Biochemist: An arginine on a loop of our target, a bacterial GxxExxY protein, meets aspartates and a tyrosine from an antibody Fv.

The target sequence is: MSDLNVISGDIIKAAIEVHKELGPGLLESVYRKCLAKVLRDMGYEVDEEIYLPLTFRGSVVEENAYRIDLLVNKSVIVEVKSVGELKPLFSKQTGTYLKLMDLQLGLLINFNVSLLKDGIKRIVNNFEQ

The starting Fv is: VH: QVQLQESGPGLVKPSQTLSLTCSFSGFSLSTEDMAVGWIRQPSGKGLEWLAHIYWDDDKLYNPSLKSRLTISKDTSKNQVSLKITSVTAADTAVYFCAHSRVGLPFYKYWGQGTLVTVSS VL: DIQMTQSTSSLSASVGDRVTITCRASQSVLILLNWYQQKPGKAVKLLIYYSLLRRSGVPSRFSGSGSGTDYTLTISSLQQEDFATYFCQQGAGQSLTFGQGTKLEIK

Predicted structure:
């Protein structure tokens, strides 16, 4: 099993634990902070709310073009939602972030669900292999 | 595996044109947001970026050298070429080609470099 | 044109030391700052990109930080294979300029 699959499995376990303890209906920031704490307690390096500029052909065109909710071990992006339903655009945005950051794996997690497994999408960027 | 390899003449006389070729594998400049750049390093000195070419033939050049530089690609051969006109001893360096992608402001894979000496 | 300055050209350290290498930009590069390693006779190797992201396969003892104009590369416990020259490079401008390098040598 690749290192990224181990990391993503642990992120899902941590997210299930957070969801079990808190339930749905809270702000995204609450779930993000709790997930980050559980992952750090598991020994992972976690960066929160990373803002990256967008460059295009040698120029910065937007200073705060995108925000990464969590980056786990400098390798897996986690996007946290607390919404009624996931929009297809969220998955496409996560995929674009993976390409722009030269990363291979992201998780989109909506905590506003009755079973957390129904709120998880795995997004990949295979072009890096 | 992404791999790049530079080739060049080794020795060039002053005032002549230096021609370099980067041959690569593991990606194509025809179908993806791929890019190749050229960087040089004089002996015991730092790295100087020279030029950059994208899959759609868009190009960037070091402005201090732009009048002497021409970058081009041959997508069917997986090659990128760099020409430097009117060379002097200041152009003596190890020349590297390197791989990047549109939107990525860094070079992920580098060739081993090829030494070019400008001498009479 | 954005100039990159590495104020220390050479740095001596022992295996096990914590080492910090700095890089300053002439204007903000908005974390579009990358670190490379070069050993004599070897290809240049990307270590850190976007100031903080480690390239796959780079040991966790390497870390980057900084924003705006001031950036650092830290090696938390120096290993024998880490003695090399380290370059920063900015990606915010049209010219992708490099610092002059910091050579890390055995004390």
């Amino acid at each position: 099993m690749s290192d990224l699959n181990v990391i993503s499995g642990d992120i899902i376990k941590a997210a299930i634990e957070v969801h079990k303890e808190l339930g749905p209906g809270l702000l995204e920031s609450v779930y993000r902070k709790c997930l980050a704490k559980v992952l750090r307690d598991m020994g992972y390096e976690v960066d929160e709310e990373i803002y990256l500029p967008l460059t295009f052909r040698g120029s910065v065109v937007e200073e705060n073009a995108y925000r990464i909710d969590l980056l786990v071990n400098k390798s897996v992006i986690v996007e946290v939602k607390s919404v009624g339903e996931l929009k297809p655009l969220f998955s496409k945005q996560t995929g674009t972030y993976l390409k722009l950051m030269d990363l291979q794996l992201g998780l989109l997690i909506n905590f506003n669900v009755s079973l957390l497994k129904d709120g998880i999408k795995r997004i990949v960027n295979n072009f890096e292999q | 595996q992404v791999q790049l390899q530079e080739s060049g003449p080794g020795l060039v006389k002053p005032s002549q044109t230096l021609s370099l070729t980067c041959s690569f594998s593991g990606f194509s400049l025809s179908t993806e947001d791929m890019a190749v750049g050229w960087i040089r390093q004089p002996s015991g000195k730092g790295l100087e970026w020279l030029a950059h070419i994208y899959w759609d033939d868009d190009k960037l050049y070091n402005p201090s050298l732009k009048s002497r530089l021409t970058i081009s690609k041959d997508t069917s051969k997986n090659q990128v070429s760099l020409k430097i006109t009117s060379v002097t001893a200041a152009d003596t360096a190890v020349y590297f080609c390197a791989h990047s992608r549109v939107g990525l402001p860094f070079y992920k894979y580098w060739g081993q470099g090829t030494l070019v000496t400008v001498s009479s | 044109d954005i100039q990159m300055t590495q104020s220390t050209s050479s740095l001596s350290a022992s295996v096990g030391d914590r080492v910090t290498i700095t890089c300053r930009a002439s204007q903000s590069v908005l974390i579009l700052l990358n670190w490379y390693q070069q050993k004599p006779g070897k290809a240049v190797k990307l270590l850190i990109y976007y100031s903080l992201l480690r390239r796959s396969g780079v040991p966790s003892r390497f870390s980057g930080s900084g924003s705006g104009t001031d950036y650092t590369l830290t090696i938390s416990s120096l290993q024998q294979e880490d003695f090399a020259t380290y370059f920063c490079q900015q990606g915010a401008g049209q010219s992708l300029t490099f610092g002059q390098g910091t050579k890390l040598e055995i004390k």

How do they fit together?

Structural biologist: Every structure and binding outcome here is a computed prediction, not a measurement. Numbering runs sequentially along each chain, without an antibody scheme. That arginine is Arg57, and its partners are VH Tyr54, Asp56 and Asp58. The third VH loop and VL Tyr49 and Tyr50 meet target residues Leu100 to Asp102, while VL Leu30 and Leu32 rest on target Pro53.

Biochemist: With VH Tyr54Met + Gly103Gln, would the Fv hold on more firmly?

Structural biologist: No, the predicted hold is about the same. Met54 only grazes target Arg57, where the tyrosine ring packs. Gln103 brushes target Thr55, as glycine does, and also Leu100, while VL Leu32 stops packing on Thr55. This trial cannot separate the edits, and the starting design remains the reference, our best so far.

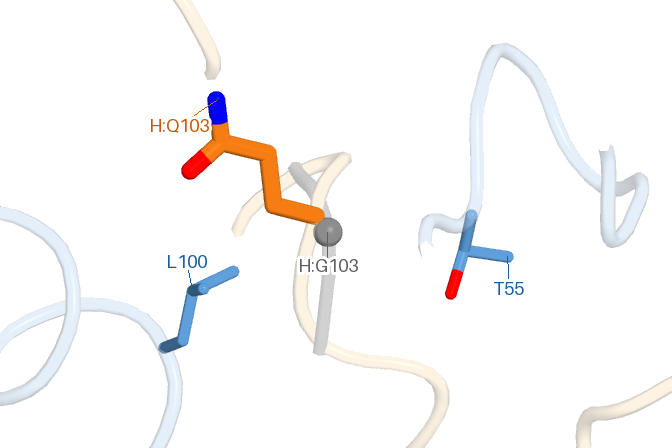
VH Gly103Gln beside target Thr55 and Leu100, with the old side chain gray, the new one orange and target residues blue. Dashes in these pictures mark polar contacts in a single prediction; only those that persist from model to model count as bonds in the text.

Biochemist: Does VH Leu60Asp damage binding?

Structural biologist: It does; predicted binding suffers. Leu60 lightly touches target Arg57 and Gly58, and the variant cannot be placed reliably. Another carboxylate near VH Asp56 and Asp58 may be unfavorable, but the contacts don't establish that.

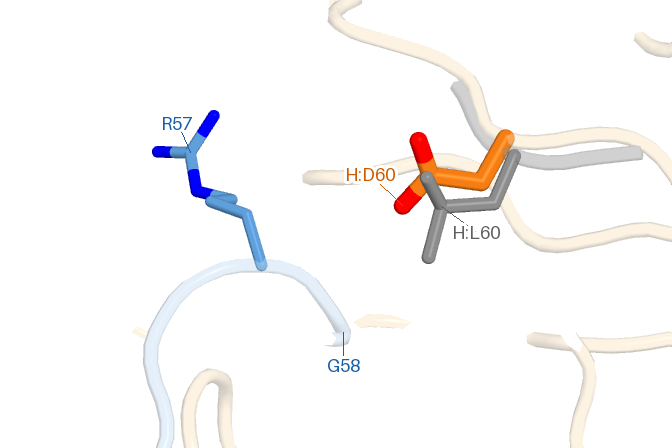
VH Leu60Asp, laid onto the earlier design's pose, beside target Arg57 and Gly58.

Biochemist: Should VH Leu104Gln go into affinity maturation?

Structural biologist: Yes; it is predicted to boost binding. Leucine packs against target Leu100 and Asp102, whereas glutamine hydrogen-bonds to the backbone of Lys99. VH Val102 also gains packing on target Phe56. An amide seems to suit this spot because it can satisfy an exposed backbone group. This becomes the reference.

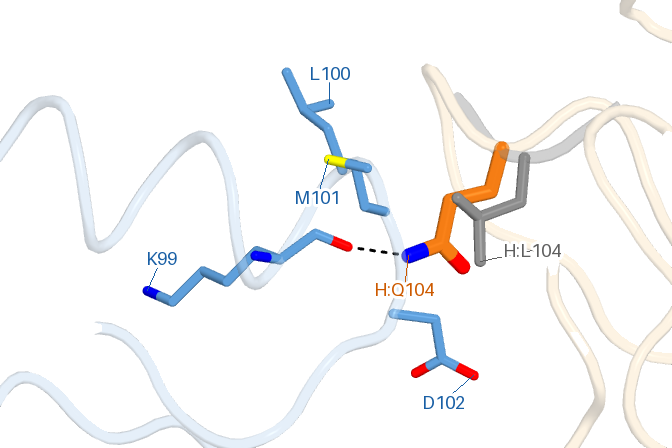
VH Leu104Gln with target Lys99, Leu100, Met101 and Asp102.

Biochemist: True or false: VH Gln104Val would outperform the reference.

Structural biologist: False, it is expected to underperform. Valine's side chain cannot hydrogen-bond, and it merely skims target Thr55, Lys99 and Leu100. VL Tyr50 gains packing on Leu100, apparently too little to replace the bond to Lys99. Glutamine stays.

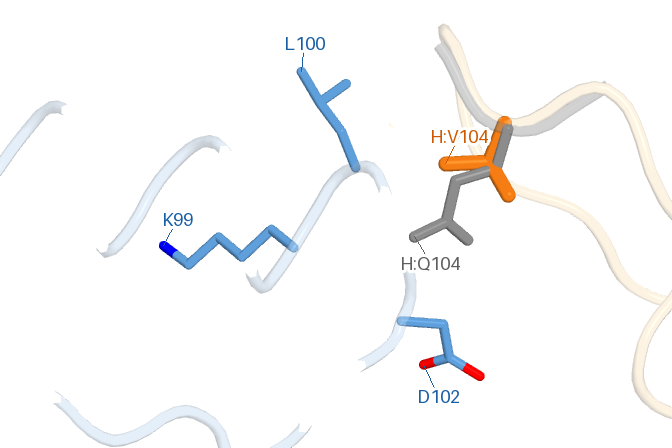
VH Gln104Val with target Lys99, Leu100 and Asp102.

Biochemist: Would VH Gln104Asn + VL Tyr49Asp give a firmer hold?

Structural biologist: No, a far weaker one is predicted, with no dependable pose. In the reference, Gln104 bonds to target Lys99, and Tyr49, a framework residue, lies against target Met101 and Asp102 and hydrogen-bonds to their backbone. Aspartate lacks that reach and would bring negative charge toward Asp102. That could explain the loss, but this trial alone cannot assign blame.

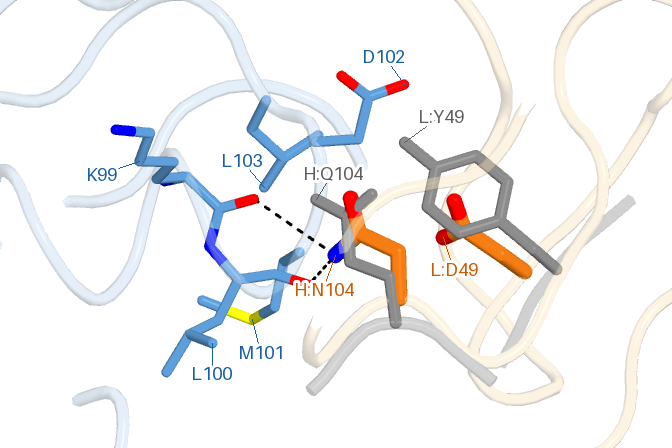
VH Gln104Asn + VL Tyr49Asp with target residues Lys99 to Leu103.

Biochemist: Assess whether VH Asp58Glu damages binding.

Structural biologist: It doesn't; modelled binding is stable. Either acid packs against target Arg57 and forms a salt bridge with it, so the flexible arginine seems to accommodate the extra length. The reference keeps aspartate.

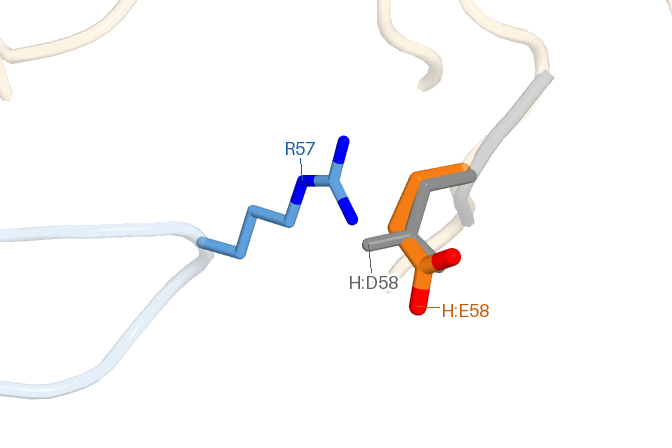
VH Asp58Glu with target Arg57.

Biochemist: Is VL Leu32Gln worth carrying forward?

Structural biologist: No; it appears to undermine predicted binding. Leucine sits against target Pro53 and Thr55. Glutamine keeps the Pro53 contact and hydrogen-bonds to Thr55, but VL Tyr50 loses its bond to the target's Leu100 backbone. A new hydrogen bond may not repay the cost of taking an amide out of water and disturbing a neighbor.

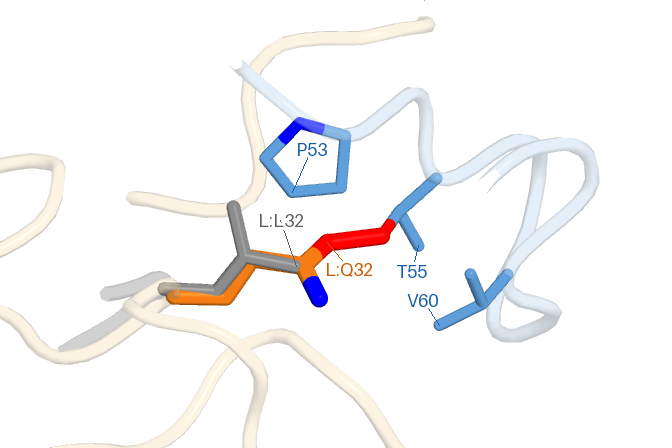
VL Leu32Gln with target Pro53, Thr55 and Val60.

Biochemist: True or false: VH Val102Pro would beat the reference.

Structural biologist: False, the two roughly tie in the prediction. Valine's packing on target Phe56 disappears and proline finds no lasting contact, while VL Leu30 gains packing on target Pro53. Either these changes offset each other or the Phe56 contact matters little. Valine stays.

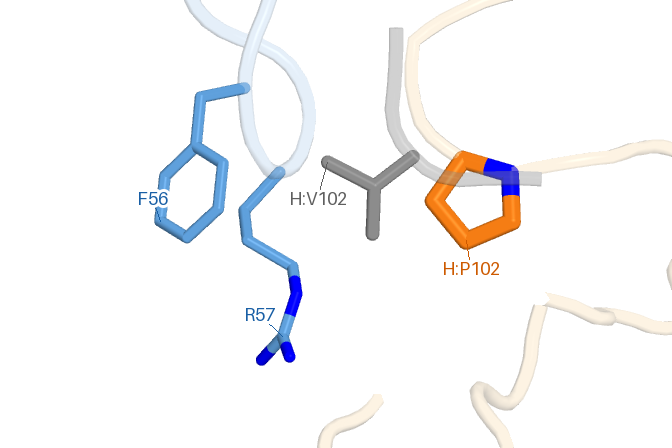
VH Val102Pro with target Phe56 and Arg57.

Biochemist: With VL Leu52Phe, would the Fv grip more firmly?

Structural biologist: Yes, more firmly, by the prediction. Leucine hardly reaches target Leu71 and Lys74, whereas phenylalanine packs against target Ile50 and Lys74. The larger ring plausibly spans a gap to nonpolar surface, which includes the lysine's hydrocarbon stem. Phe52 joins VH Gln104 in the reference.

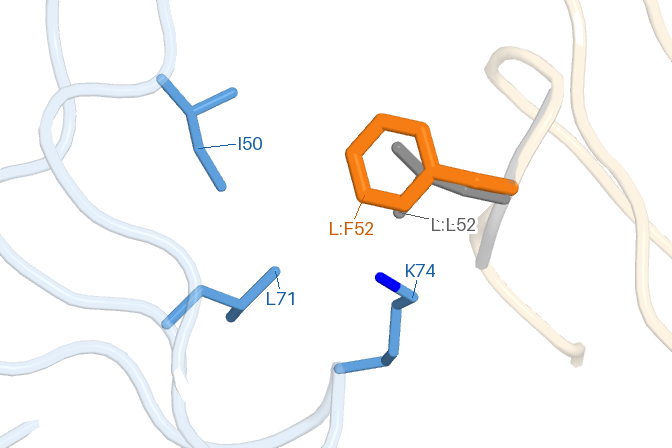
VL Leu52Phe with target Ile50, Leu71 and Lys74.

Biochemist: Does VL Leu32Trp harm binding?

Structural biologist: It does; computed binding suffers badly. Leucine fits against target Pro53 and Thr55, but tryptophan yields no trustworthy pose. The indole is probably too bulky. Taken with the glutamine result, this suggests a place for a medium-sized nonpolar side chain.

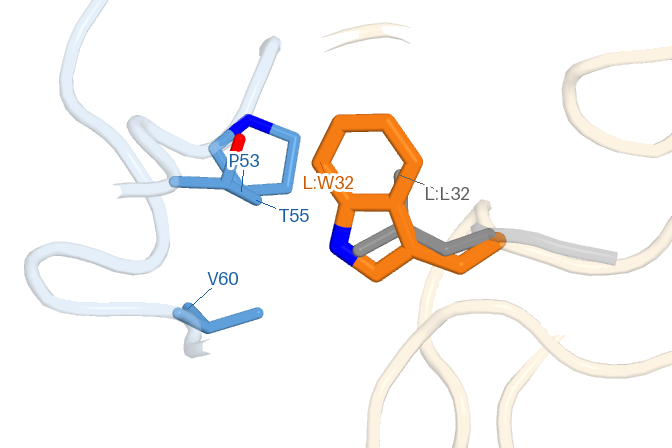
VL Leu32Trp with target Pro53, Thr55 and Val60.

Biochemist: Should VL Gln94Leu go into maturation?

Structural biologist: No; it is expected to weaken binding. The backbone-to-backbone hydrogen bond with target Gly58 survives, but glutamine's additional bonds to the Gly58 backbone and to Ser59 vanish. This edge of the target seems to prefer a polar partner.

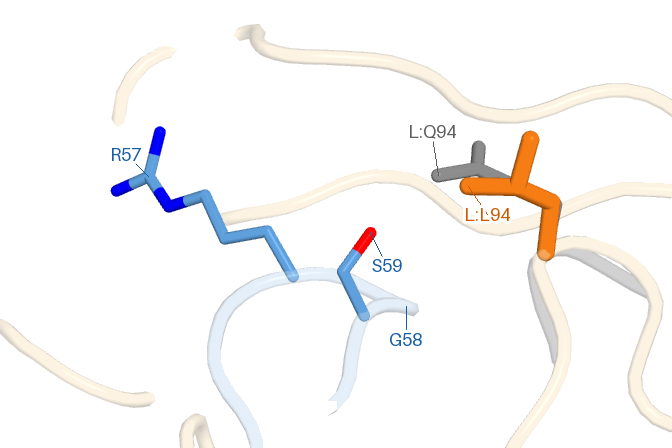
VL Gln94Leu with target Arg57, Gly58 and Ser59.

Biochemist: True or false: VH Pro105Arg + VL Gly91Asp would outperform the reference.

Structural biologist: False, it is predicted to fall far short. Proline packs against target Thr55, while arginine only grazes Thr55 and Gly58. VL position 91 scarcely meets Thr55 either way. Some contacts appear, including a VH Gln104 bond to the target's Leu100 backbone, but VH Tyr54, VH Val102 and VL Ile31 lose their packing on target Arg57, Phe56 and Pro53, respectively. Replacing proline and glycine may reshape the loops, though neither edit is isolated.

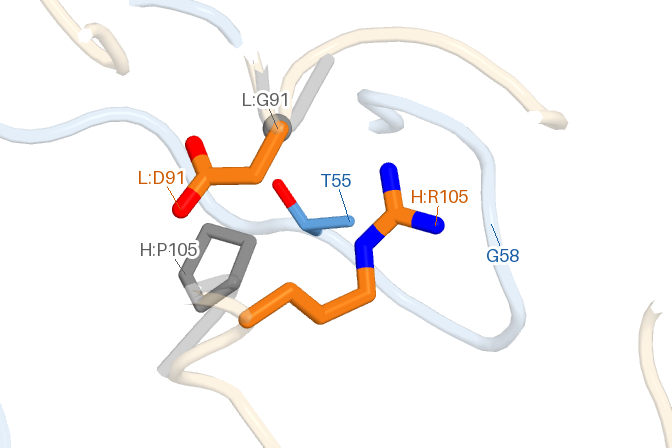
VH Pro105Arg + VL Gly91Asp with target Thr55 and Gly58.

Biochemist: Would VH Lys108Tyr tighten the hold?

Structural biologist: No, the modelled hold is much looser. Lysine packs against target Asp102 and forms a salt bridge; tyrosine offers it only a hydrogen bond. Packing on target Phe56, Pro53 and Thr55 also diminishes, despite gains at Leu100 and Gly58. I infer that the positive charge matters.

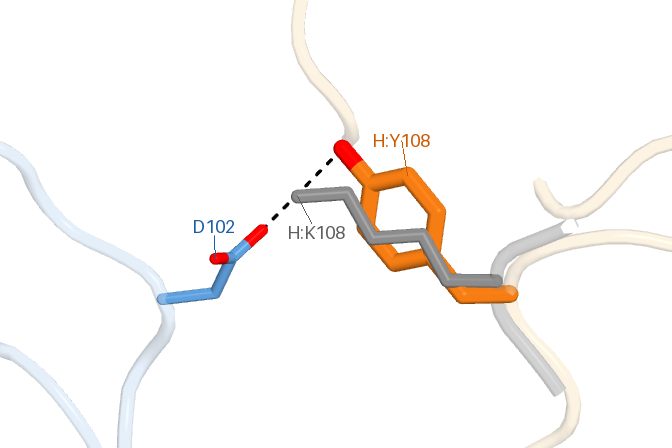
VH Lys108Tyr with target Asp102.

Biochemist: Assess whether VL Gly93Ser damages binding.

Structural biologist: It doesn't; predicted binding holds steady. Both residues just brush target Gly58. Neighboring VL Gln94 gains packing on Gly58 and loses its bond to target Ser59, perhaps an even trade. The reference is unchanged.

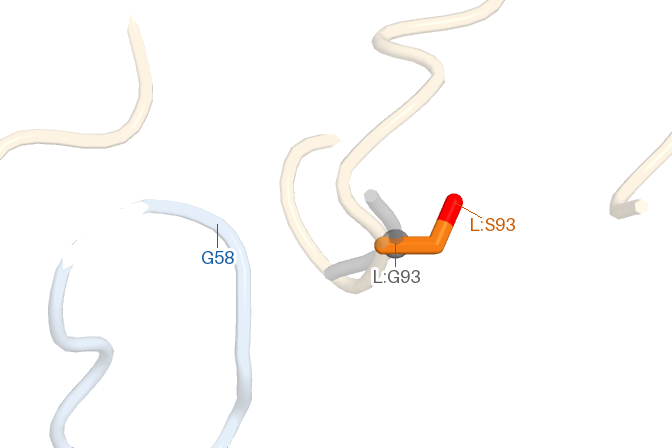
VL Gly93Ser with target Gly58.

Biochemist: Should VH Gln104Asn + VL Gly93Asn go forward?

Structural biologist: Yes; the pair improves predicted binding and becomes the reference. Asn104 hydrogen-bonds to the target backbone at Leu100 as well as Lys99, and VH Phe106 gains packing on target Asp102. Asn93, like glycine, only skims target Gly58, while VL Gln94 again trades its Ser59 bond for Gly58 packing. The contacts point toward Asn104, but neither edit is tested alone. Asparagine is evidently tolerable there, which casts suspicion on VL Tyr49Asp in the earlier pairing.

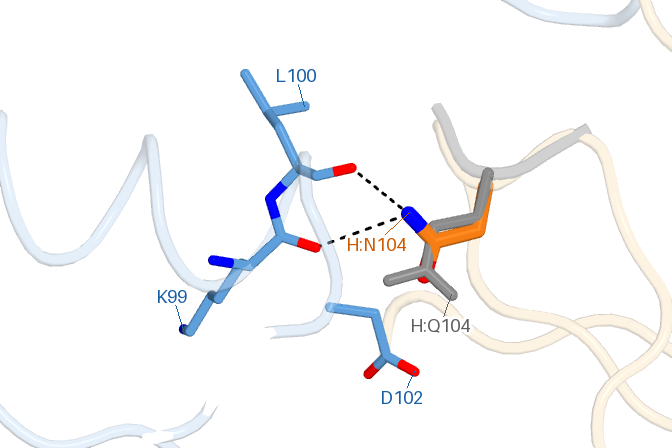
VH Gln104Asn with target Lys99, Leu100 and Asp102.

Biochemist: Which design comes out best overall?

Structural biologist: That one, carrying VH Leu104Asn + VL Leu52Phe + VL Gly93Asn relative to the start. It is predicted to bind far better than the starting Fv, with moderate confidence in the interface.

Its sequence is: VH: QVQLQESGPGLVKPSQTLSLTCSFSGFSLSTEDMAVGWIRQPSGKGLEWLAHIYWDDDKLYNPSLKSRLTISKDTSKNQVSLKITSVTAADTAVYFCAHSRVGNPFYKYWGQGTLVTVSS VL: DIQMTQSTSSLSASVGDRVTITCRASQSVLILLNWYQQKPGKAVKLLIYYSFLRRSGVPSRFSGSGSGTDYTLTISSLQQEDFATYFCQQGANQSLTFGQGTKLEIK

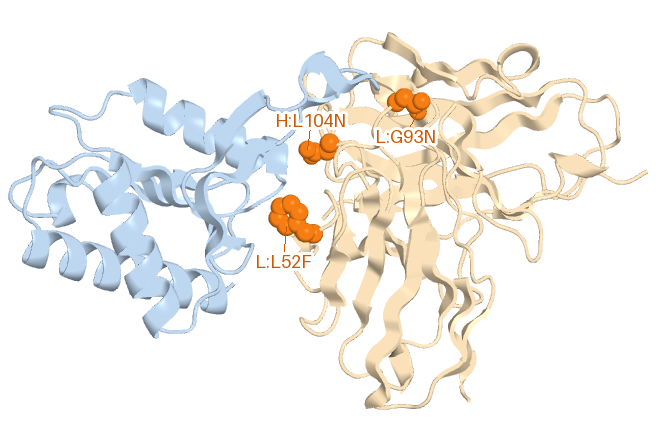
The final complex, with the target pale blue, the binder pale orange and side chains that differ from the start as orange spheres.

Biochemist: What does this target want from a binder?

Structural biologist: The predictions favor complementary charges: acids at VH 56 and 58 for target Arg57, with either acid serving at 58, and VH Lys108 for target Asp102. They favor hydrogen bonds to the target backbone, from amides at VH 104 and VL 94 and tyrosines at VL 49 and 50. Nonpolar side chains do best when sized to the surface, with leucine at VL 32 against target Pro53 and Thr55, and phenylalanine at VL 52 against target Lys74.

They disfavor aliphatic replacements for those amides, a polar or oversized residue at VL 32, aspartate at VH 60 and tyrosine at VH 108. On the less certain evidence of paired edits, they also discourage an acid at VL 49 and charged replacements for VH Pro105 and VL Gly91.